Q: A tryptophan sits on a helix at this site, near a loop bearing a histidine. What are the molecules?

A: The target is a spore cortex-lytic enzyme from Bacillaceae, possibly just one domain, and its partner is a 92-residue minibinder. All structures and binding outcomes here are predictions from computed models, not measurements.

Q: Then I will start from these sequences, with mutations always in the binder and the residues they touch in the target.

Target: MLKKLITLSALSATIIAGSGFHAQAAESYKVKSGDSLWTIGKTYGVSVKEMKKLNNKNNHLIFPGESIQLPDQVANEEKELLARLVHAEAKGEPYEGKVAVATVVLNRVDSDIFPDSIKEVIYETSPGGIYQFSPVGNGEIDKPANEEALKAAEEAIAFRGDGNNSLYFFNPDKTSDQWIRSREVTTKIGKHVFAQ

Starting binder: MKIEDIKLNKDDVELVEVHSKEELIKVVKEVFKQIKVPEDAYTMESEGARVLAVIVDKSKVKIPISTLEKISKLLDVPIGVGDDILFVVRIR

The predicted pose of the binder on its target:
Amino acid sequence: MLKKLITLSALSATIIAGSGFHAQAAESYKVKSGDSLWTIGKTYGVSVKEMKKLNNKNNHLIFPGESIQLPDQVANEEKELLARLVHAEAKGEPYEGKVAVATVVLNRVDSDIFPDSIKEVIYETSPGGIYQFSPVGNGEIDKPANEEALKAAEEAIAFRGDGNNSLYFFNPDKTSDQWIRSREVTTKIGKHVFAQ
Amino acid sequence: MKIEDIKLNKDDVELVEVHSKEELIKVVKEVFKQIKVPEDAYTMESEGARVLAVIVDKSKVKIPISTLEKISKLLDVPIGVGDDILFVVRIR
Repeated sequence: MLKKLITLSALSATIIAGSGFHAQAAESYKVKSGDSLWTIGKTYGVSVKEMKKLNNKNNHLIFPGESIQLPDQVANEEKELLARLVHAEAKGEPYEGKVAVATVVLNRVDSDIFPDSIKEVIYETSPGGIYQFSPVGNGEIDKPANEEALKAAEEAIAFRGDGNNSLYFFNPDKTSDQWIRSREVTTKIGKHVFAQ
Repeated sequence: MKIEDIKLNKDDVELVEVHSKEELIKVVKEVFKQIKVPEDAYTMESEGARVLAVIVDKSKVKIPISTLEKISKLLDVPIGVGDDILFVVRIR
């Protein structure tokens, strides 16, 4: 599904399927002691990279009492869904591997060749109606994520768009699919190969 | 770039790309050595998959804002300046 630009009034923005951009009135956040763009990004489901861009920051310094504009937030429901996918797909994997699985989903959302939302990416079907992520089809997606999977989803969201470009992952011991195995390997973590 | 090639006394600094946590720790220690932050004034903790949290105790050292700006550019690192200074240093 291709992303499409959404044009909004000066005070708000709406995402339409297939848009890569839209305008919405950004929420203002007053920086507290102990905050960094990283901790704010994890807490509010926003990208550090987008916060810098929206606020015209050349560096990452923030100070208590400063007002910053927050970009579009990943809704709690989508964050929880992402975490449940991570929990199901990366059970038993090292924490770095859990973050990398979440990163693949977010990279797909940001890519023109995949659906435009976390939910649409996670629930995507192939021709023939088979879910791209088996936990959706077998019901594992409905089980609650543990705290480690939630933390991994939060970390991936905070660093969204900043890092590796993996669009795929697979366990080579569990798949003989030659197309996915022929993808350019980006990294290997635990039992998973990550690729683009 | 070699760790010993890091020069914080220049007006313009080059981004240092780091590819492991071990290299990141060495880079942070070299940077803090150059700006005279004693080892007992900060802690380093692995927080995320690719993140090292460095907390500087402001009661033990003062770091000029212009120096923090240079470090932010050098390492591309989130810095929160509150009761303590929090550096969120990451592996590329």

The opening round is Ala49Ile+Leu68Phe. Loop residue Ala49 packs against Tyr95, Glu96 and Val99 and hydrogen-bonds through its backbone to Glu155, while helical Leu68 rests on Leu61. Gain or loss?

A: Seemingly a large loss in predicted binding. No reliable pose emerges. Either larger side chain may crowd its patch.

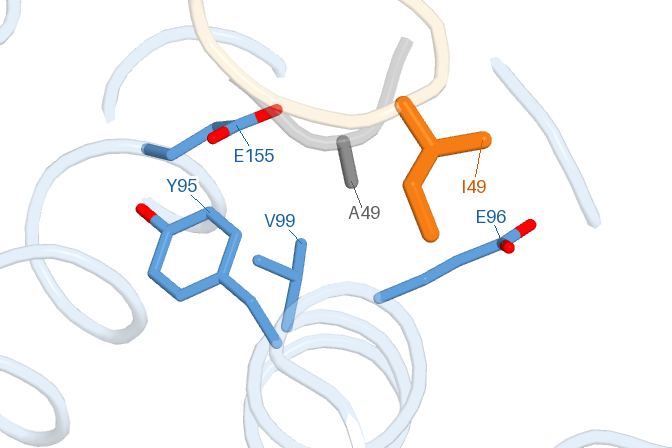
Ala49Ile laid onto the earlier pose near Tyr95, Glu96, Val99 and Glu155, with the old side chain gray, the new orange and target residues blue. Dashes in these pictures mark polar contacts in a single prediction; the text follows the consensus of the predictions, so the two can differ.

Q: Loop residue Asp76 forms a salt bridge with Lys52, hydrogen-bonds to His60 and lies near like-charged Asp162. Asp83, in another loop, has a backbone hydrogen bond to Ser33. Does Asp76Glu+Asp83Asn bind more tightly?

A: No, about as tightly, by prediction, so it is not kept. Glu76 loses the salt bridge and merely packs on His60, while Asn83 retains its bond. New bonds from binder Ser72 to His60 and Leu61 may compensate.

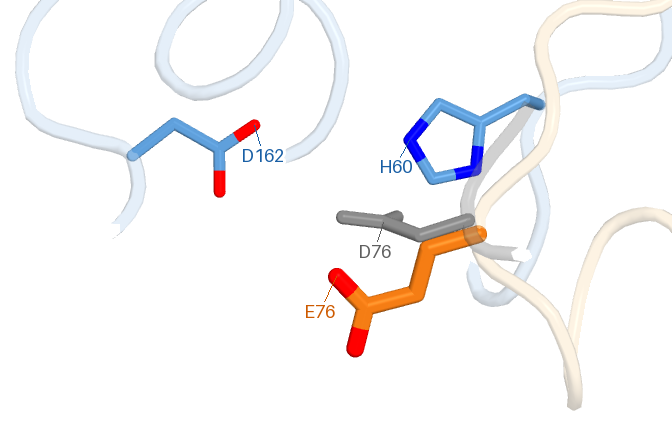
Asp76Glu near target His60 and Asp162, with the old binder laid onto the new pose.

Q: Strand residue Ile79 makes backbone hydrogen bonds with His60 and Ile62 and packs on Leu61. How would Ile79Val fare?

A: Likely worse than the running best, with no dependable pose. Valine can make the same backbone bonds, so the missing carbon probably matters for packing.

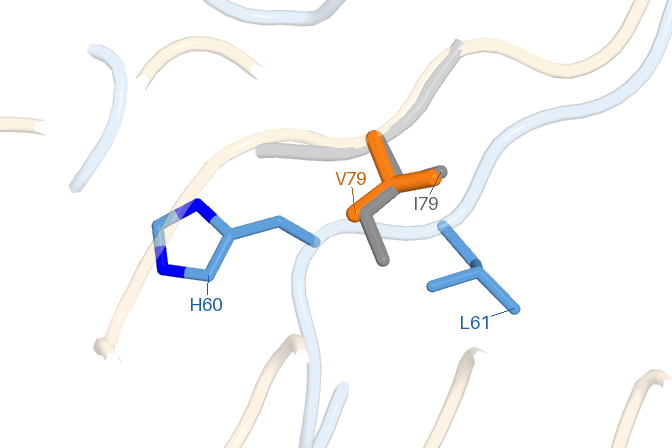
Ile79Val beside target His60 and Leu61.

Q: Loop residue Val77 grazes His60, and strand residue Gly80 grazes Asp35, Ser36 and Ile62. Is the effect of Val77Asn+Gly80Val positive, negative or null?

A: Predicted to be null, so it is set aside. Asn77 still only grazes His60. Val80 packs on Asp35 and Ser36, but the binder loses its Glu47 salt bridge to Lys42 and its Pro78 contact with Trp38, perhaps offsetting that.

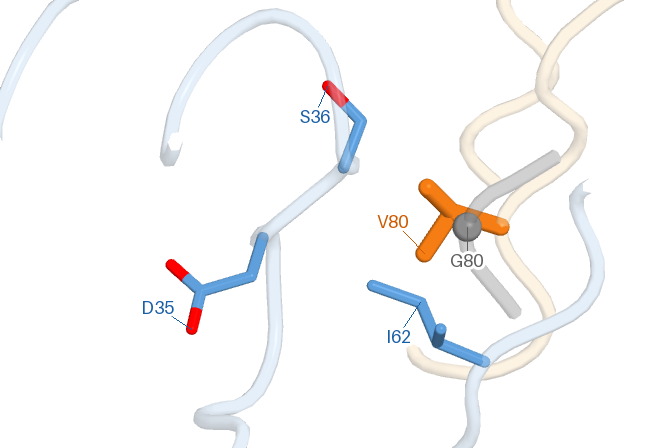
Gly80Val with target Asp35, Ser36 and Ile62.

Q: Ala49Lys+Leu86Tyr changes the alanine against Tyr95, Glu96 and Val99, and a strand leucine that brushes Gly34, Ser36 and Thr39. Is that a gain or a loss?

A: Seemingly a heavy loss, and the model cannot place the binder reliably. Crowding at position 49 would fit, though the tyrosine could contribute.

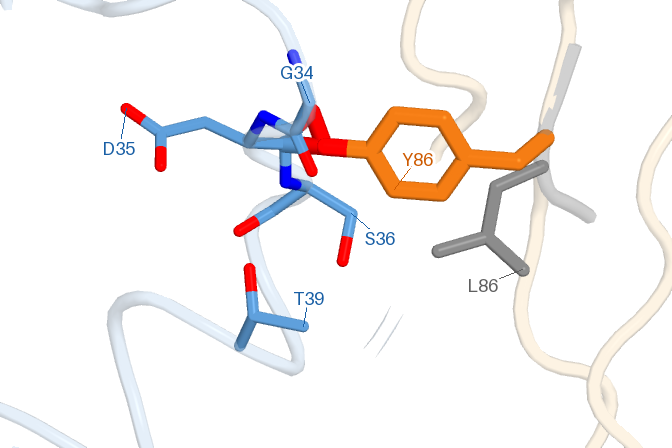
Leu86Tyr with target Gly34, Asp35, Ser36 and Thr39.

Q: Helical Glu69 lightly touches Asn59 and Leu61, as Gly80 does Asp35, Ser36 and Ile62. Does Glu69Phe+Gly80Glu tighten binding?

A: No, it is predicted to bind less tightly, with no trustworthy pose. Since valine was tolerated at 80, glutamate's length or its charge near Asp35 may be unwelcome, but Phe69 could be responsible instead.

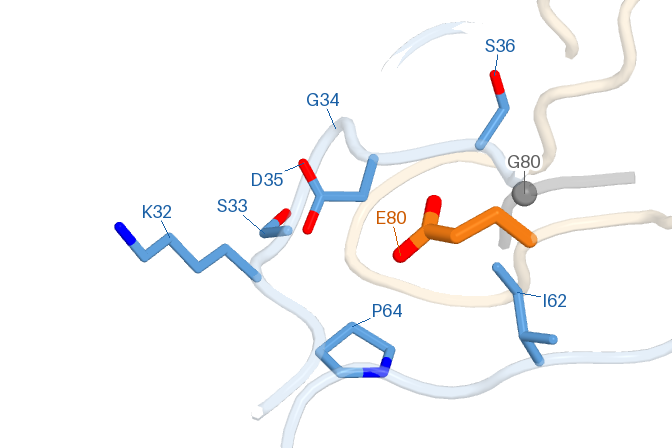
Gly80Glu near target Ser33, Asp35, Ser36 and Ile62.

Q: Val77 skims His60, and its loop neighbor Pro78 packs on Trp38 and His60. How would the binder fare with Val77Asn+Pro78Phe?

A: Likely on par with the running best, which stays. Phe78 reaches Leu37, Val48, His60 and Phe159, and Asn77 gains a backbone bond to His60. Losing the bonds from Asp76 to His60 and Asp83 to Ser33 may cancel those gains.

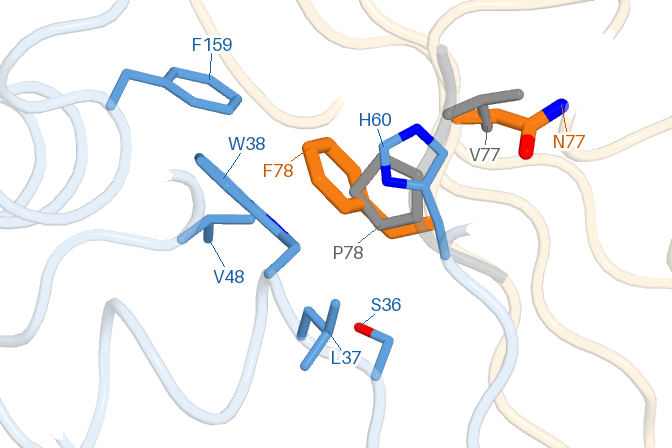
Pro78Phe and Val77Asn with target Leu37, Trp38, Val48, His60 and Phe159.

Q: Helical Ser72 hydrogen-bonds to the His60 backbone, and loop residue Asp84 has no lasting target contact. What effect does Ser72Asp+Asp84Lys have?

A: A positive one on predicted affinity, and this becomes the running best. Asp72 packs on Asn59 and His60 and bonds to both the backbone and the ring of His60. Binder Val77 gains a backbone bond to that histidine, while Asp76 loses its bond. A carboxylate plausibly suits the histidine, but Lys84, though still out of contact, may contribute.

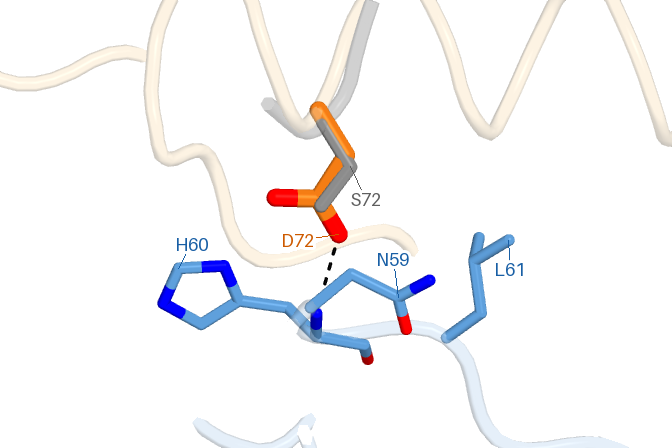
Ser72Asp with target Asn59, His60 and Leu61.

Q: On that new background, loop residue Arg50 brushes Val99 and Glu155, and Glu69 brushes Asn59 and Leu61. Is Arg50Gln+Glu69Asp a gain or a loss?

A: Seemingly a large loss, with no credible pose. Such light contacts hardly explain it, although removing a positive charge near Glu155 might matter.

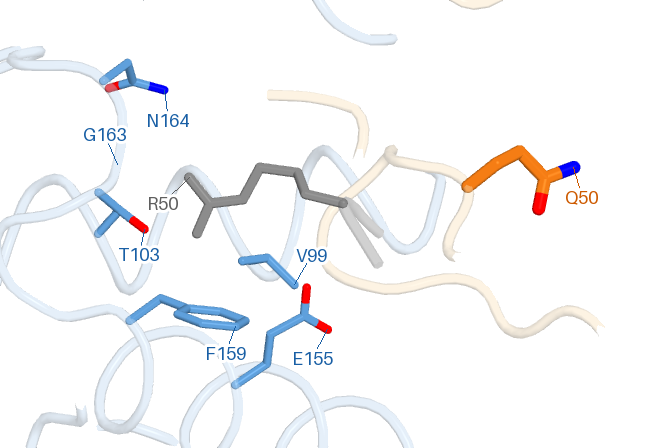
Arg50Gln laid onto the earlier pose near target Val99, Glu155 and Phe159.

Q: Helical Ile65 packs on Phe63. Does Ile65Trp bind more tightly than the running best?

A: No, less tightly in the model. Trp65 touches Leu61 and Phe63, but binder Leu68 loses Leu61 and binder Val81 loses Phe63. The big ring apparently displaces its neighbors.

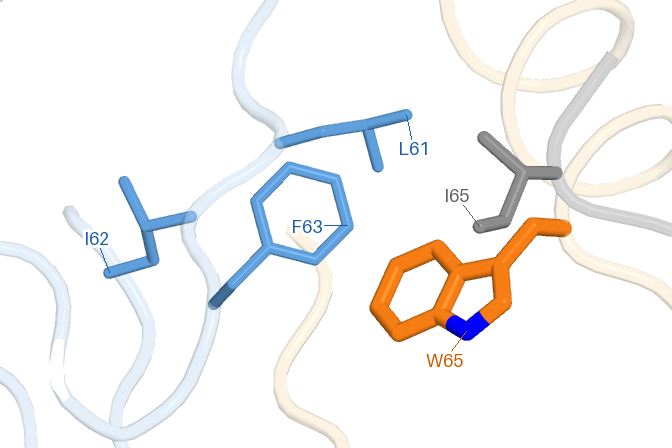
Ile65Trp with target Leu61, Ile62 and Phe63.

Q: Loop residue Val89 makes no persistent target contact. How would Val89Pro fare?

A: Likely far better, and it becomes the running best. Pro89 makes no persistent contact either, so contacts do not explain this. Proline restricts the backbone and may steady its binder neighbors, Val88 on Trp38 and Arg90 by Phe159 and Asp162.

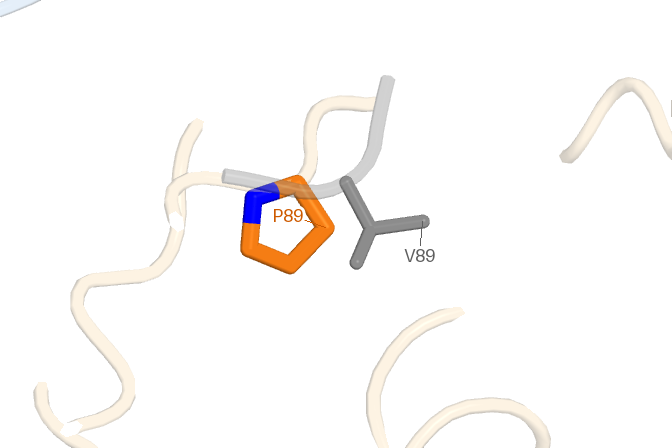
Val89Pro, with no target residue close enough to draw.

Q: Asp83 now hydrogen-bonds to Ser33 through both backbone and side chain. What is the effect of Asp83Leu?

A: Strongly negative for predicted affinity. Leu83 loses contact and the pose shifts. Binder Arg50 gains Phe159 and Asp162, but the Glu47 salt bridge, the Ile79 backbone bond to Ile62 and Val88's packing on Trp38 disappear. With asparagine tolerated earlier, polarity probably matters more than charge here.

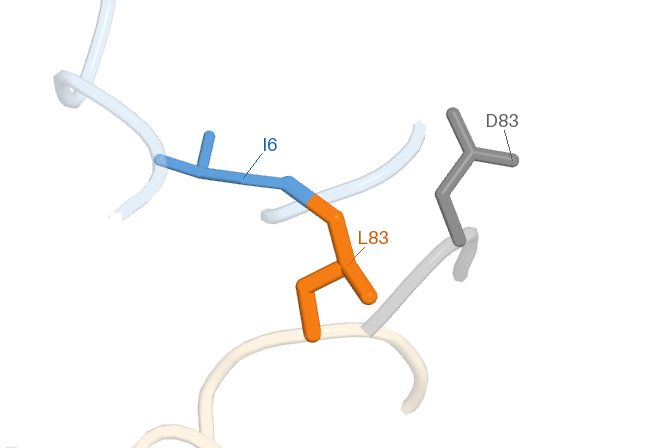
Asp83Leu near target Ile6, with the old binder laid onto the new pose.

Q: Neither helical Lys73 nor strand residue Phe87 touches the target consistently. Is Lys73Glu+Phe87Met a gain or a loss?

A: Seemingly a major loss. In a shifted pose, Glu73 meets Asn58, Met87 grazes His60, and binder Leu68 leaves Leu61. Either original residue may support the binder's own shape.

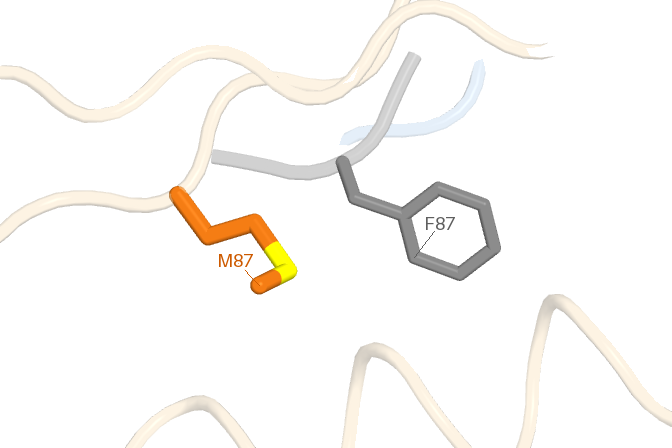
Phe87Met, with the old binder laid onto the new pose and no target residue close enough to draw.

Q: Ala49 now packs on Tyr95. Does Ala49Lys alone bind more tightly?

A: No, it is expected to bind far less tightly. The pose moves, Lys49 only skims Glu148, and binder Ile65 loses Phe63. Together with the earlier variants here, this suggests room for only a small side chain.

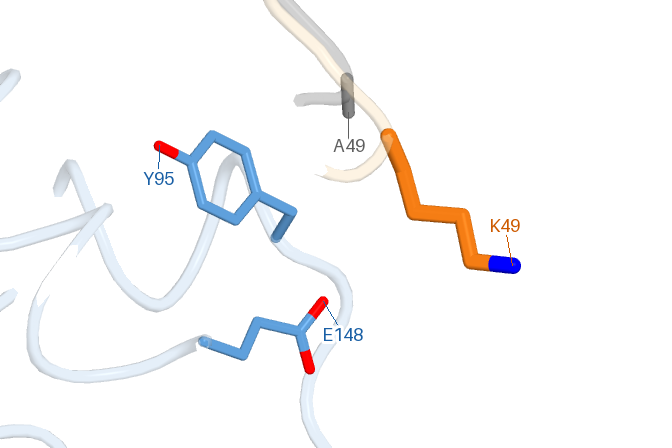
Ala49Lys with target Tyr95 and Glu148.

Q: Asp83Leu+Phe87Met replaces the aspartate bonded to Ser33 and the phenylalanine with no regular contact. How would it fare?

A: Likely far worse than the running best, with no reliable pose. Asp83Leu was damaging alone, so losing the Ser33 bonds may be explanation enough.

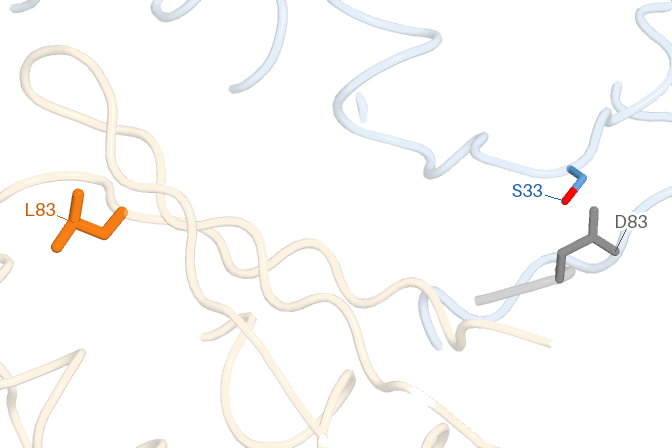
Asp83Leu laid onto the earlier pose beside target Ser33.

Q: Which design is best overall?

A: The one carrying Ser72Asp+Asp84Lys+Val89Pro. It is predicted to bind far better than the start, with a confidently modeled interface.

Final binder: MKIEDIKLNKDDVELVEVHSKEELIKVVKEVFKQIKVPEDAYTMESEGARVLAVIVDKSKVKIPISTLEKIDKLLDVPIGVGDKILFVPRIR

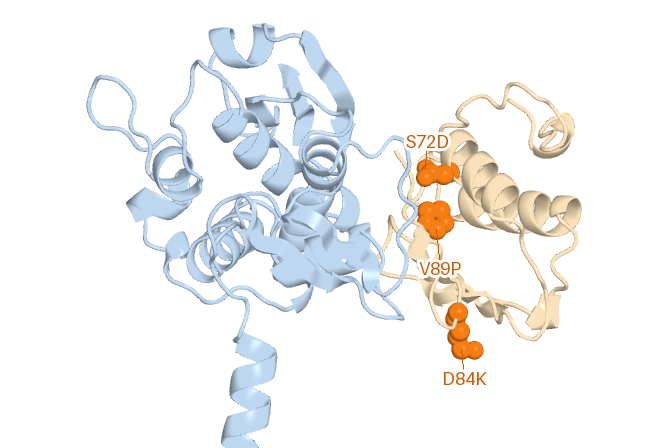
The final complex, target pale blue and binder pale orange, with side chains that differ from the start as orange spheres.

Q: What does this target want from a binder?

A: The predictions favor a strand whose Ile79 and Val81 pair with the backbone of target Ile62. Around it, moderately sized hydrophobic side chains at binder positions 65, 68, 79 and 81 cover target Leu61 and Phe63, while Val51, Pro78 and Val88 pack on target Trp38.

They also favor aspartate at 72 against target His60, though it was only tried with Lys84, a polar residue at 83 for target Ser33, alanine at 49 and proline at 89. Binder Glu47, Arg50 and Arg90 form salt bridges with target Lys42, Glu155 and Asp162, respectively.

They disfavor long or bulky side chains at 49, tryptophan at 65, shortening Ile79 and leucine at 83. Extra contacts appear to bring little when they displace existing ones.